# Designing an antibody against a PUL domain-containing protein

An aspartate sits on a helix at the centre of this binding site, with a lysine and several hydrophobic side chains close by. It belongs to the target, a PUL domain-containing protein from flowering plants (Mesangiospermae). The binder is an antibody Fv. Every structure and binding outcome here comes from computation, and none has been measured.

Target sequence: MYLSPPSFLLQRSYAVLLIEKKDQEGQSQVLSAALVIVEEENLEVDSKFRVLVAIGSLMLDGLVRKIALDLDVEQIAKAAKASKDAKIAEVGADIELLTKHS

Starting design: VH: QVQLVESGGGVVRPGRSLRLSCAASGFTLRNYTFNWVRQAPGKGLEWVAYISWKGYTKYYRDSVKGRFTISRDDSKNTLYLQMNSLRTEDTAVYYCARNDFNFGDGGFSPNVLDVWGLGTTVTVSS VL: DIVMTQSPLSLSVTPGEPASISCRSSQSLVESDGTSLLDWYLQKPGHSPQLLIYLASNRASGVPDRFSGSGSGTEYTLKISRVEAEDVGVYYCMQSFEKRRTFGQGTKLEIK

Numbering runs sequentially along each chain, with no antibody numbering scheme. Binder residues are marked heavy or light, and all others are the target's. Each trial makes swaps in the reference, the best design so far.

At the start, CDR-H2 faces the acidic target residues E39, D70 and D72. CDR-H3 covers L63, I67 and L71, while the light chain gathers around K66.

## 1. Heavy T57K and heavy N111Y

How does this variant bind compared with the starting reference?

It is predicted to bind more tightly. Both original residues only graze the target. In CDR-H2, heavy K57 now forms salt bridges with D72 and E74, rests on L69 and hydrogen-bonds to its backbone. In CDR-H3, heavy Y111 lies against L63, K66 and I67, hydrogen-bonding to D70 and the backbones of K66 and I67. Heavy T33 loses contact with D70.

Both longer side chains plausibly help by spanning gaps, though their shares cannot be separated. Both swaps are carried forward.

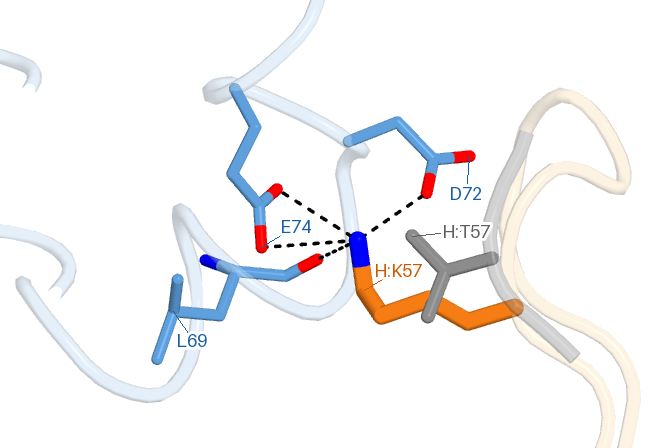
Heavy T57K is shown with the old side chain gray, the new one orange, and target L69, D72 and E74 blue. In every panel, a dashed line is a polar contact in that particular model; the text counts only contacts that most of the models share.

## 2. Light E31D and light L37F

Does this pair of CDR-L1 swaps gain or lose affinity?

Neither; predicted affinity is about the same. Light E31 has a salt bridge to K66, whereas the shorter aspartate makes no lasting contact. Light L37 touches K66, and its phenylalanine replacement touches L63 instead. The effects may be small or may cancel. The reference stays.

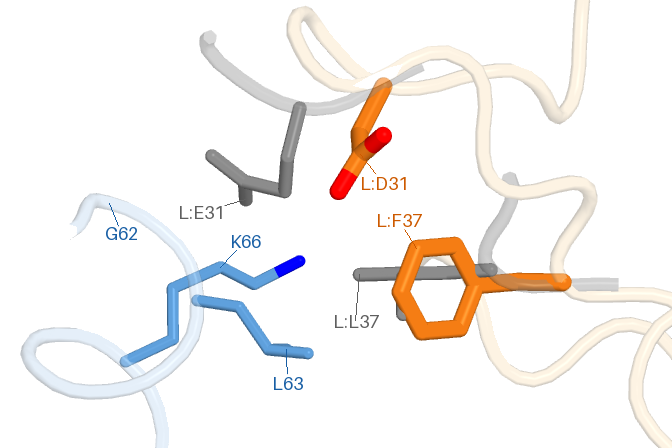
Light L37F and light E31D appear with target G62, L63 and K66.

## 3. Heavy Y56R and light F97E

True or false: does this variant bind less tightly than the reference?

True, it is predicted to bind far less tightly, and the swaps are dropped. In the reference, heavy Y56 in CDR-H2 lies against D72 and Q75, and light F97 in CDR-L3 makes a backbone hydrogen bond to K66. The new charges look complementary to those neighbours, but the variant cannot be placed reliably, so its contacts are unknown.

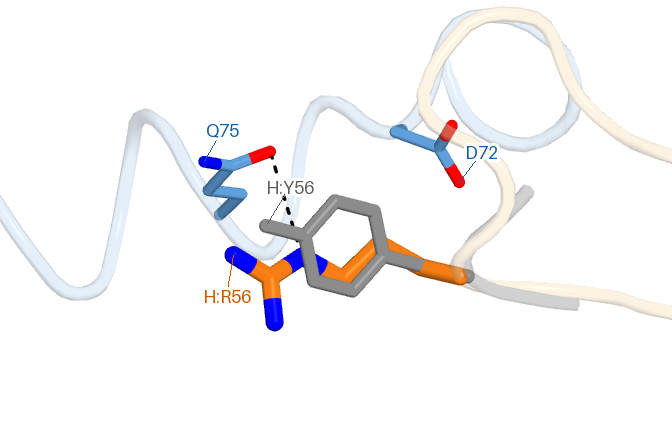
Heavy Y56R is shown beside target D72 and Q75.

## 4. Heavy P110F and light R101L

How does binding compare with the reference after these swaps?

It is predicted to be weaker, so neither is kept. Heavy position 110 in CDR-H3 touches I67 with either side chain, and light position 101 in CDR-L3 has no stable target contact either way. Heavy Y111, however, loses its hydrogen bond to D70. Replacing the rigid proline next door may shift the loop, though the light swap could also act indirectly.

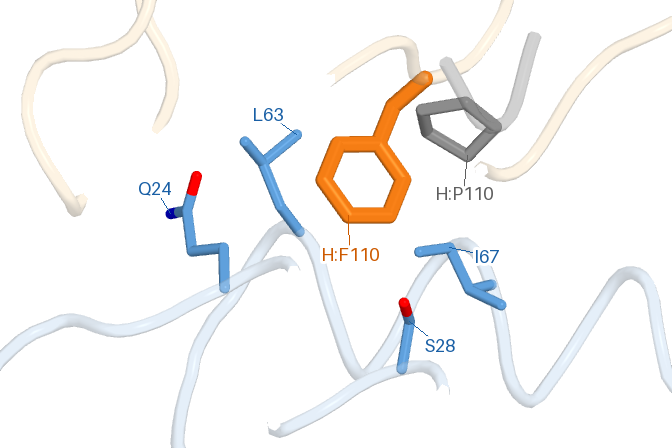
Heavy P110F appears with target Q24, S28, L63 and I67.

## 5. Heavy K57S and heavy F108A

Is affinity gained or lost with these swaps?

Much of the predicted affinity is lost, and the reference stands. No dependable pose emerges. Serine cannot reproduce the salt bridges from heavy K57 to D72 and E74. Alanine lacks the ring that heavy F108, in CDR-H3, sets against Q24, E25, S28, L63 and I67. Either loss could account for the result.

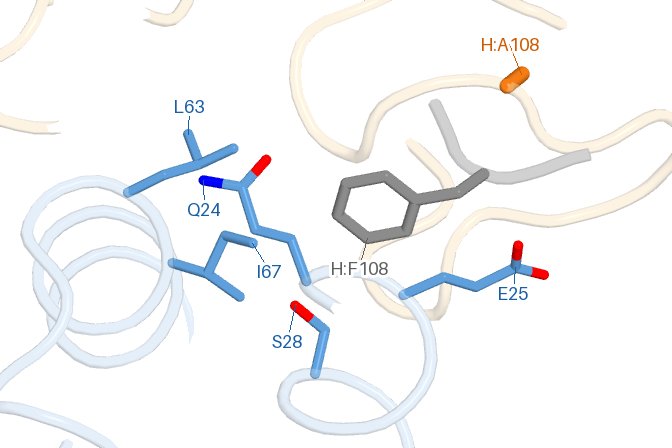
Heavy F108A is laid onto the earlier design's pose beside target Q24, E25, S28, L63 and I67.

## 6. Heavy K54H and light L37K

True or false: is this variant a weaker binder than the reference?

True, its computed binding is far weaker, and it is set aside. Its position on the target is uncertain. Heavy K54 in CDR-H2 normally pairs with E39 and contacts D72, and a shorter, mostly neutral histidine would probably lose that salt bridge. Light L37 rests on K66, where a lysine might be repelled.

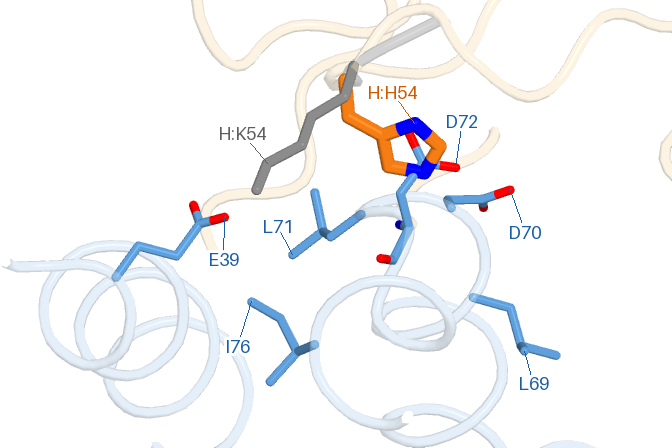
Heavy K54H is overlaid on the earlier design's pose near target E39, D70, L71 and D72.

## 7. Heavy W53H and heavy F108W

How do these ring swaps affect binding relative to the reference?

The variant is predicted to bind more weakly and is not kept. In CDR-H2, heavy H53 retains the backbone hydrogen bond with D70 and the contact with L71, but gives up the tryptophan's reach to L35 and V36. Heavy W108 keeps the phenylalanine's partners except L63. Reduced hydrophobic contact at either position is a likely cause.

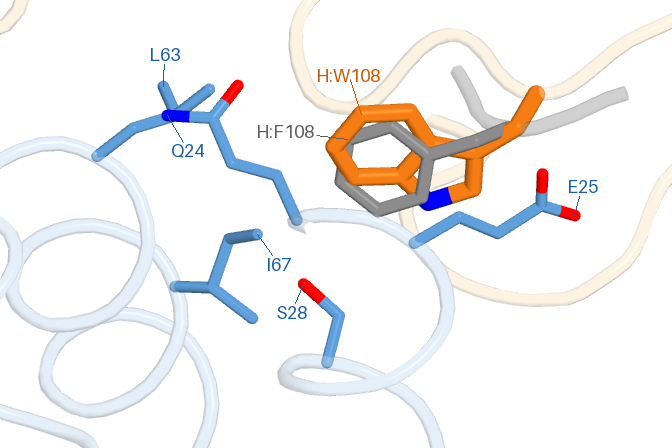
Heavy F108W is shown among target Q24, E25, S28, L63 and I67.

## 8. Light S32F and light F97W

Do these swaps raise or lower affinity?

They lower predicted affinity sharply, leaving the reference in place. Light S32 in CDR-L1 only brushes G62, and light F97 has a backbone hydrogen bond to K66. Larger side chains may crowd this edge of the site, but there is no trustworthy pose to confirm it.

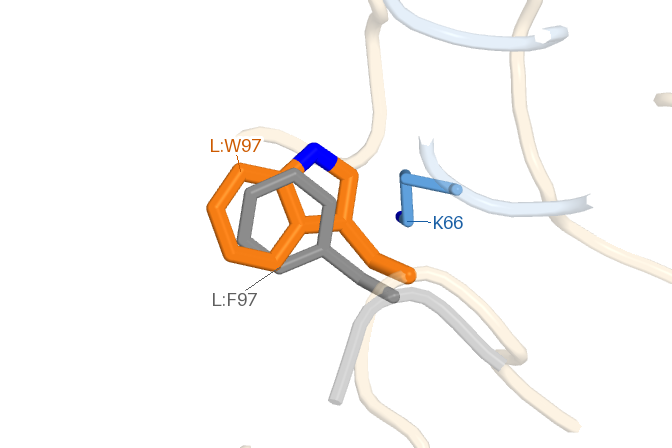
Light F97W appears next to target K66.

## 9. Heavy K54M and heavy F103T

True or false: does this pair loosen binding relative to the reference?

True, modelled binding is far looser, and the pair is discarded. The variant has no well-defined placement. Methionine resembles heavy K54 in shape but has no charge to offer E39, while threonine removes the ring that heavy F103, in CDR-H3, rests on S28. As in trial 6, the missing lysine is a suspect, though it does not change alone.

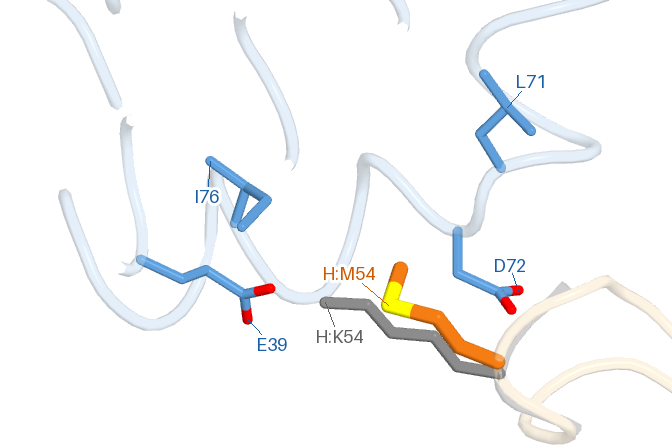
Heavy K54M is laid onto the earlier design's pose with target E39, L71, D72 and I76.

## 10. Heavy G55I and heavy Y56R

How does this CDR-H2 variant bind compared with the reference?

It is predicted to bind far more weakly and is dropped. No convincing complex is found. Heavy G55 just skims D72, but glycine may permit a turn that isoleucine resists. Arginine again removes the heavy Y56 ring from D72 and Q75. That swap is shared with trial 3, suggesting that an acidic neighbour alone does not justify a positive charge.

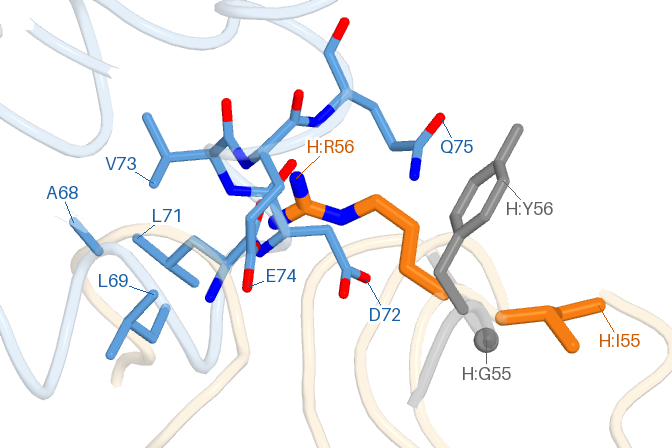
Heavy Y56R and heavy G55I are overlaid on the earlier design's pose near target L71, D72, E74 and Q75.

## 11. Heavy F101I and heavy Y111R

Does this CDR-H3 variant gain or lose affinity?

It gains predicted affinity. Heavy R111 trades the tyrosine's hydrogen bonds and broad packing for a salt bridge with D70, while still touching the like-charged K66. Heavy I101 keeps only L71 from the phenylalanine's contacts with I67, D70 and L71. Elsewhere, heavy F103 settles against S32 and L71 and heavy K57 against E74, while heavy W53 leaves L35.

The new charge pair and the repacking may together outweigh repulsion from K66. Both swaps enter the reference.

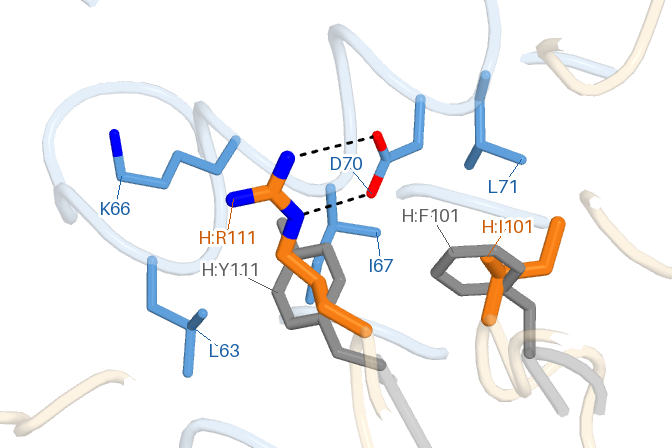
Heavy Y111R and heavy F101I appear with target L63, K66, I67, D70 and L71.

## 12. Heavy D105P and light L37F

True or false: does this variant bind less tightly than the new reference?

True, it is predicted to bind far less tightly and is not kept. Heavy D105 in CDR-H3 has no lasting contact, and proline merely grazes E25. Light F37 adds L63 to the leucine's contact with K66. Heavy F103 picks up S28 and I67, but heavy W53 loses V36, and heavy K57 loses its bonds to D72 and the L69 backbone. Since light L37F is tolerated in trial 2, loop distortion by proline seems the likelier cause.

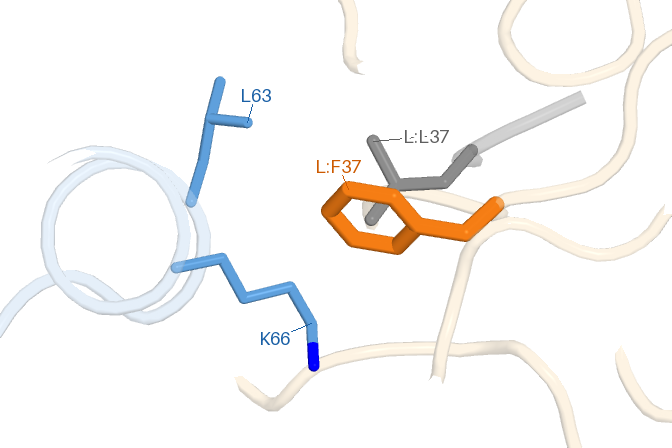
Light L37F is shown beside target L63 and K66.

## 13. Light E31D and light T35N

How does this CDR-L1 variant compare with the reference in binding?

Its computed binding is far weaker, so the reference holds. Light D31 touches K66 without the glutamate's salt bridge or G62 contact. Light N35 preserves the threonine's hydrogen bond to Q24 and adds contact with L63. Heavy W53 regains L35, but heavy F103 leaves S32 and L71, and heavy K57 no longer lies against E74. Light E31D is tolerated in trial 2, so its partner swap or the changed reference probably matters.

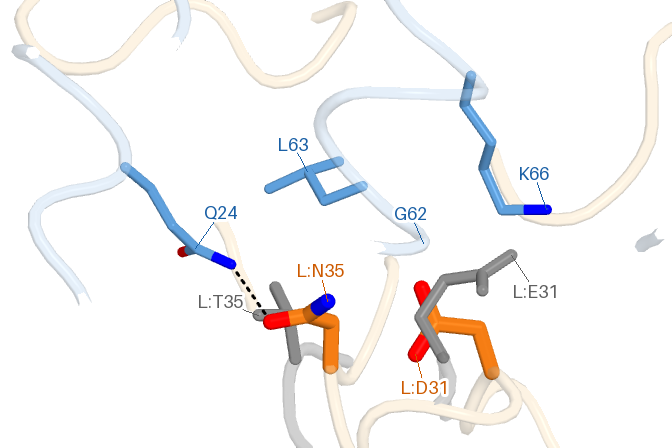
Light E31D and light T35N appear with target Q24, G62, L63 and K66.

## 14. Heavy W53R and heavy D105P

Does affinity rise or fall with this pair?

Predicted affinity falls steeply, and neither swap is kept. Heavy R53 holds on to L71 and the D70 backbone but, like histidine earlier, loses V36. Heavy position 105 has no stable contact before or after, and heavy K54 gains packing against D72. Arginine probably suits this hydrophobic patch poorly, although the proline shared with trial 12 may also contribute.

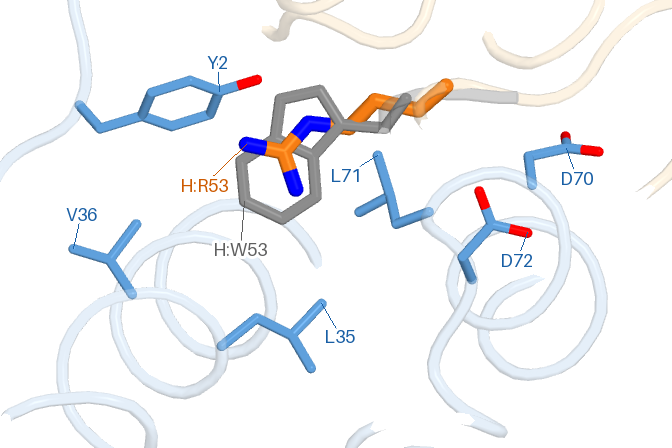
Heavy W53R is shown near target L35, V36, D70 and L71.

## 15. Light D33S and light L37F

True or false: do these swaps weaken binding?

False; predicted binding is roughly equal. In CDR-L1, light S33 still touches D61 and avoids the aspartate's like-charge encounter with it, but forfeits hydrogen bonds to Q24 and the L63 backbone. Light F37 keeps K66 and adds L63, while light E31 moves its salt bridge from K66 to R65. Gains and losses appear to balance, and the reference is unchanged.

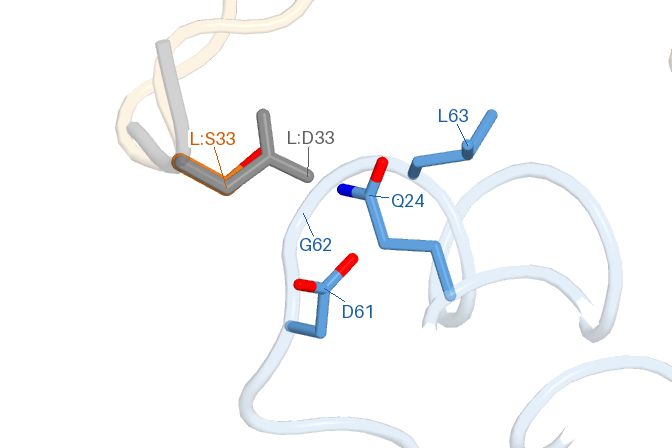
Light D33S appears with target Q24, D61, G62 and L63.

## 16. Heavy K57T and heavy R111H

How tightly does this variant bind relative to the reference?

It is expected to bind far more weakly and is set aside. Heavy T57 offers only a hydrogen bond to D72, where lysine bonds to L69, D72 and E74. Heavy H111 touches K66 and I67 but replaces the salt bridge to D70 with a hydrogen bond. Heavy F103 also slides from S32 and L71 to E25 and S28. Losing positive charge opposite the acidic patch is a plausible explanation.

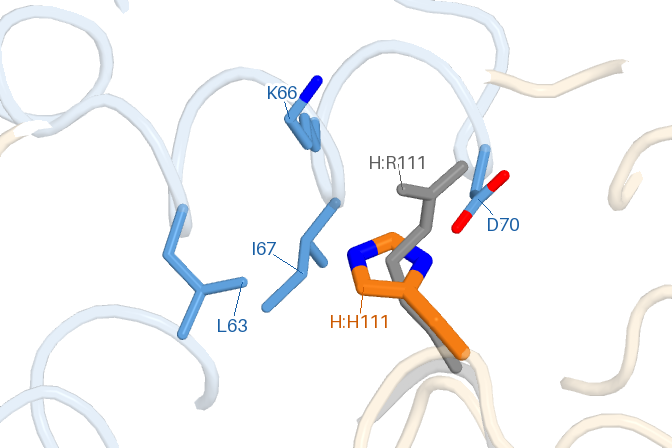
Heavy R111H is shown among target L63, K66, I67 and D70.

## 17. Heavy Y50N and heavy Y56W

Do these CDR-H2 swaps gain or lose affinity?

They lose a great deal of predicted affinity and are dropped. The short heavy N50 cannot maintain the tyrosine's hydrogen bond to D70. Heavy W56 keeps D72 but exchanges Q75 for E74. Its neighbour, heavy K57, loses the L69 hydrogen bond, the D72 salt bridge and its packing against E74, so the larger ring may be displacing it.

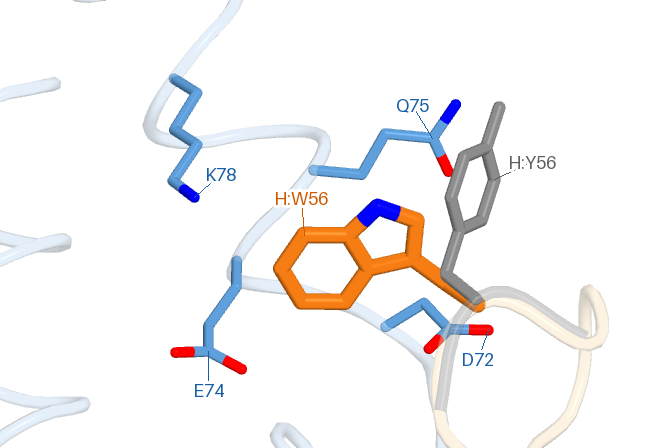
Heavy Y56W appears beside target D72, E74, Q75 and K78.

## 18. Heavy R30Y and heavy K54Y

True or false: does this variant hold the target less tightly than the reference does?

True, predicted binding is far weaker, and the reference stays. The bound arrangement is unresolved. Heavy R30 in CDR-H1 has only a glancing contact with M1, whereas heavy K54 bonds to E39 and D72. Tyrosine, like histidine and methionine, would probably leave E39 unpaired, although each of these swaps comes with another.

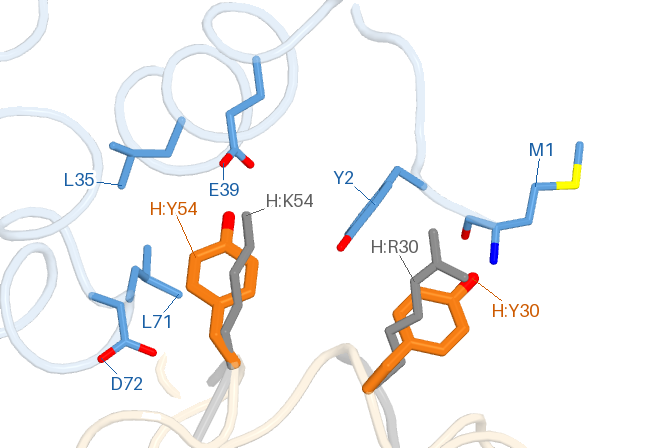
Heavy K54Y and heavy R30Y are laid onto the earlier design's pose near target M1, L35, E39 and D72.

## The best design and what the target favors

The best design comes from trial 11 and differs from the start by heavy T57K, heavy F101I and heavy N111R. It is predicted to bind far better than the starting design, with moderate confidence in the modelled interface.

Final design: VH: QVQLVESGGGVVRPGRSLRLSCAASGFTLRNYTFNWVRQAPGKGLEWVAYISWKGYKKYYRDSVKGRFTISRDDSKNTLYLQMNSLRTEDTAVYYCARNDINFGDGGFSPRVLDVWGLGTTVTVSS VL: DIVMTQSPLSLSVTPGEPASISCRSSQSLVESDGTSLLDWYLQKPGHSPQLLIYLASNRASGVPDRFSGSGSGTEYTLKISRVEAEDVGVYYCMQSFEKRRTFGQGTKLEIK

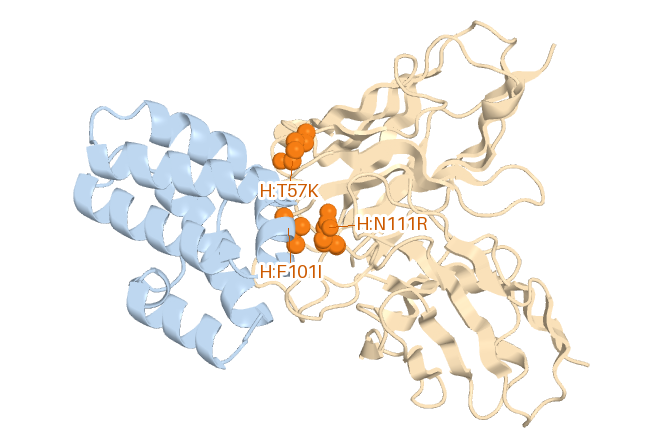
The whole final complex shows the target in pale blue, the binder in pale orange, and side chains that differ from the start as orange spheres.

Because the swaps come in pairs, the preferences of single positions are inferences. The predictions favor long, positive side chains facing the target's acids: heavy K54 at E39, heavy K57 at D72 and E74, and heavy R111 at D70. The hydroxyl-bearing heavy Y50 and heavy S52 add hydrogen bonds to D70 and D72, respectively.

Around these charges, they favor well-fitted rings: heavy W53 on V36 and L71, heavy Y56 on D72 and Q75, heavy F103 on S32 and L71, and heavy F108 between the Q24 helix and L63 and I67. The smaller heavy I101 suffices against L71 alongside heavy R111. The light chain tolerates some variation at positions 33 and 37, while light E31 supplies a negative partner for K66.

The predictions weigh against removing those positive charges, putting arginine at heavy 53 or 56, and enlarging rings that already fit. They also favor preserving likely loop shapes by keeping heavy G55 and heavy P110 and avoiding proline at heavy 105.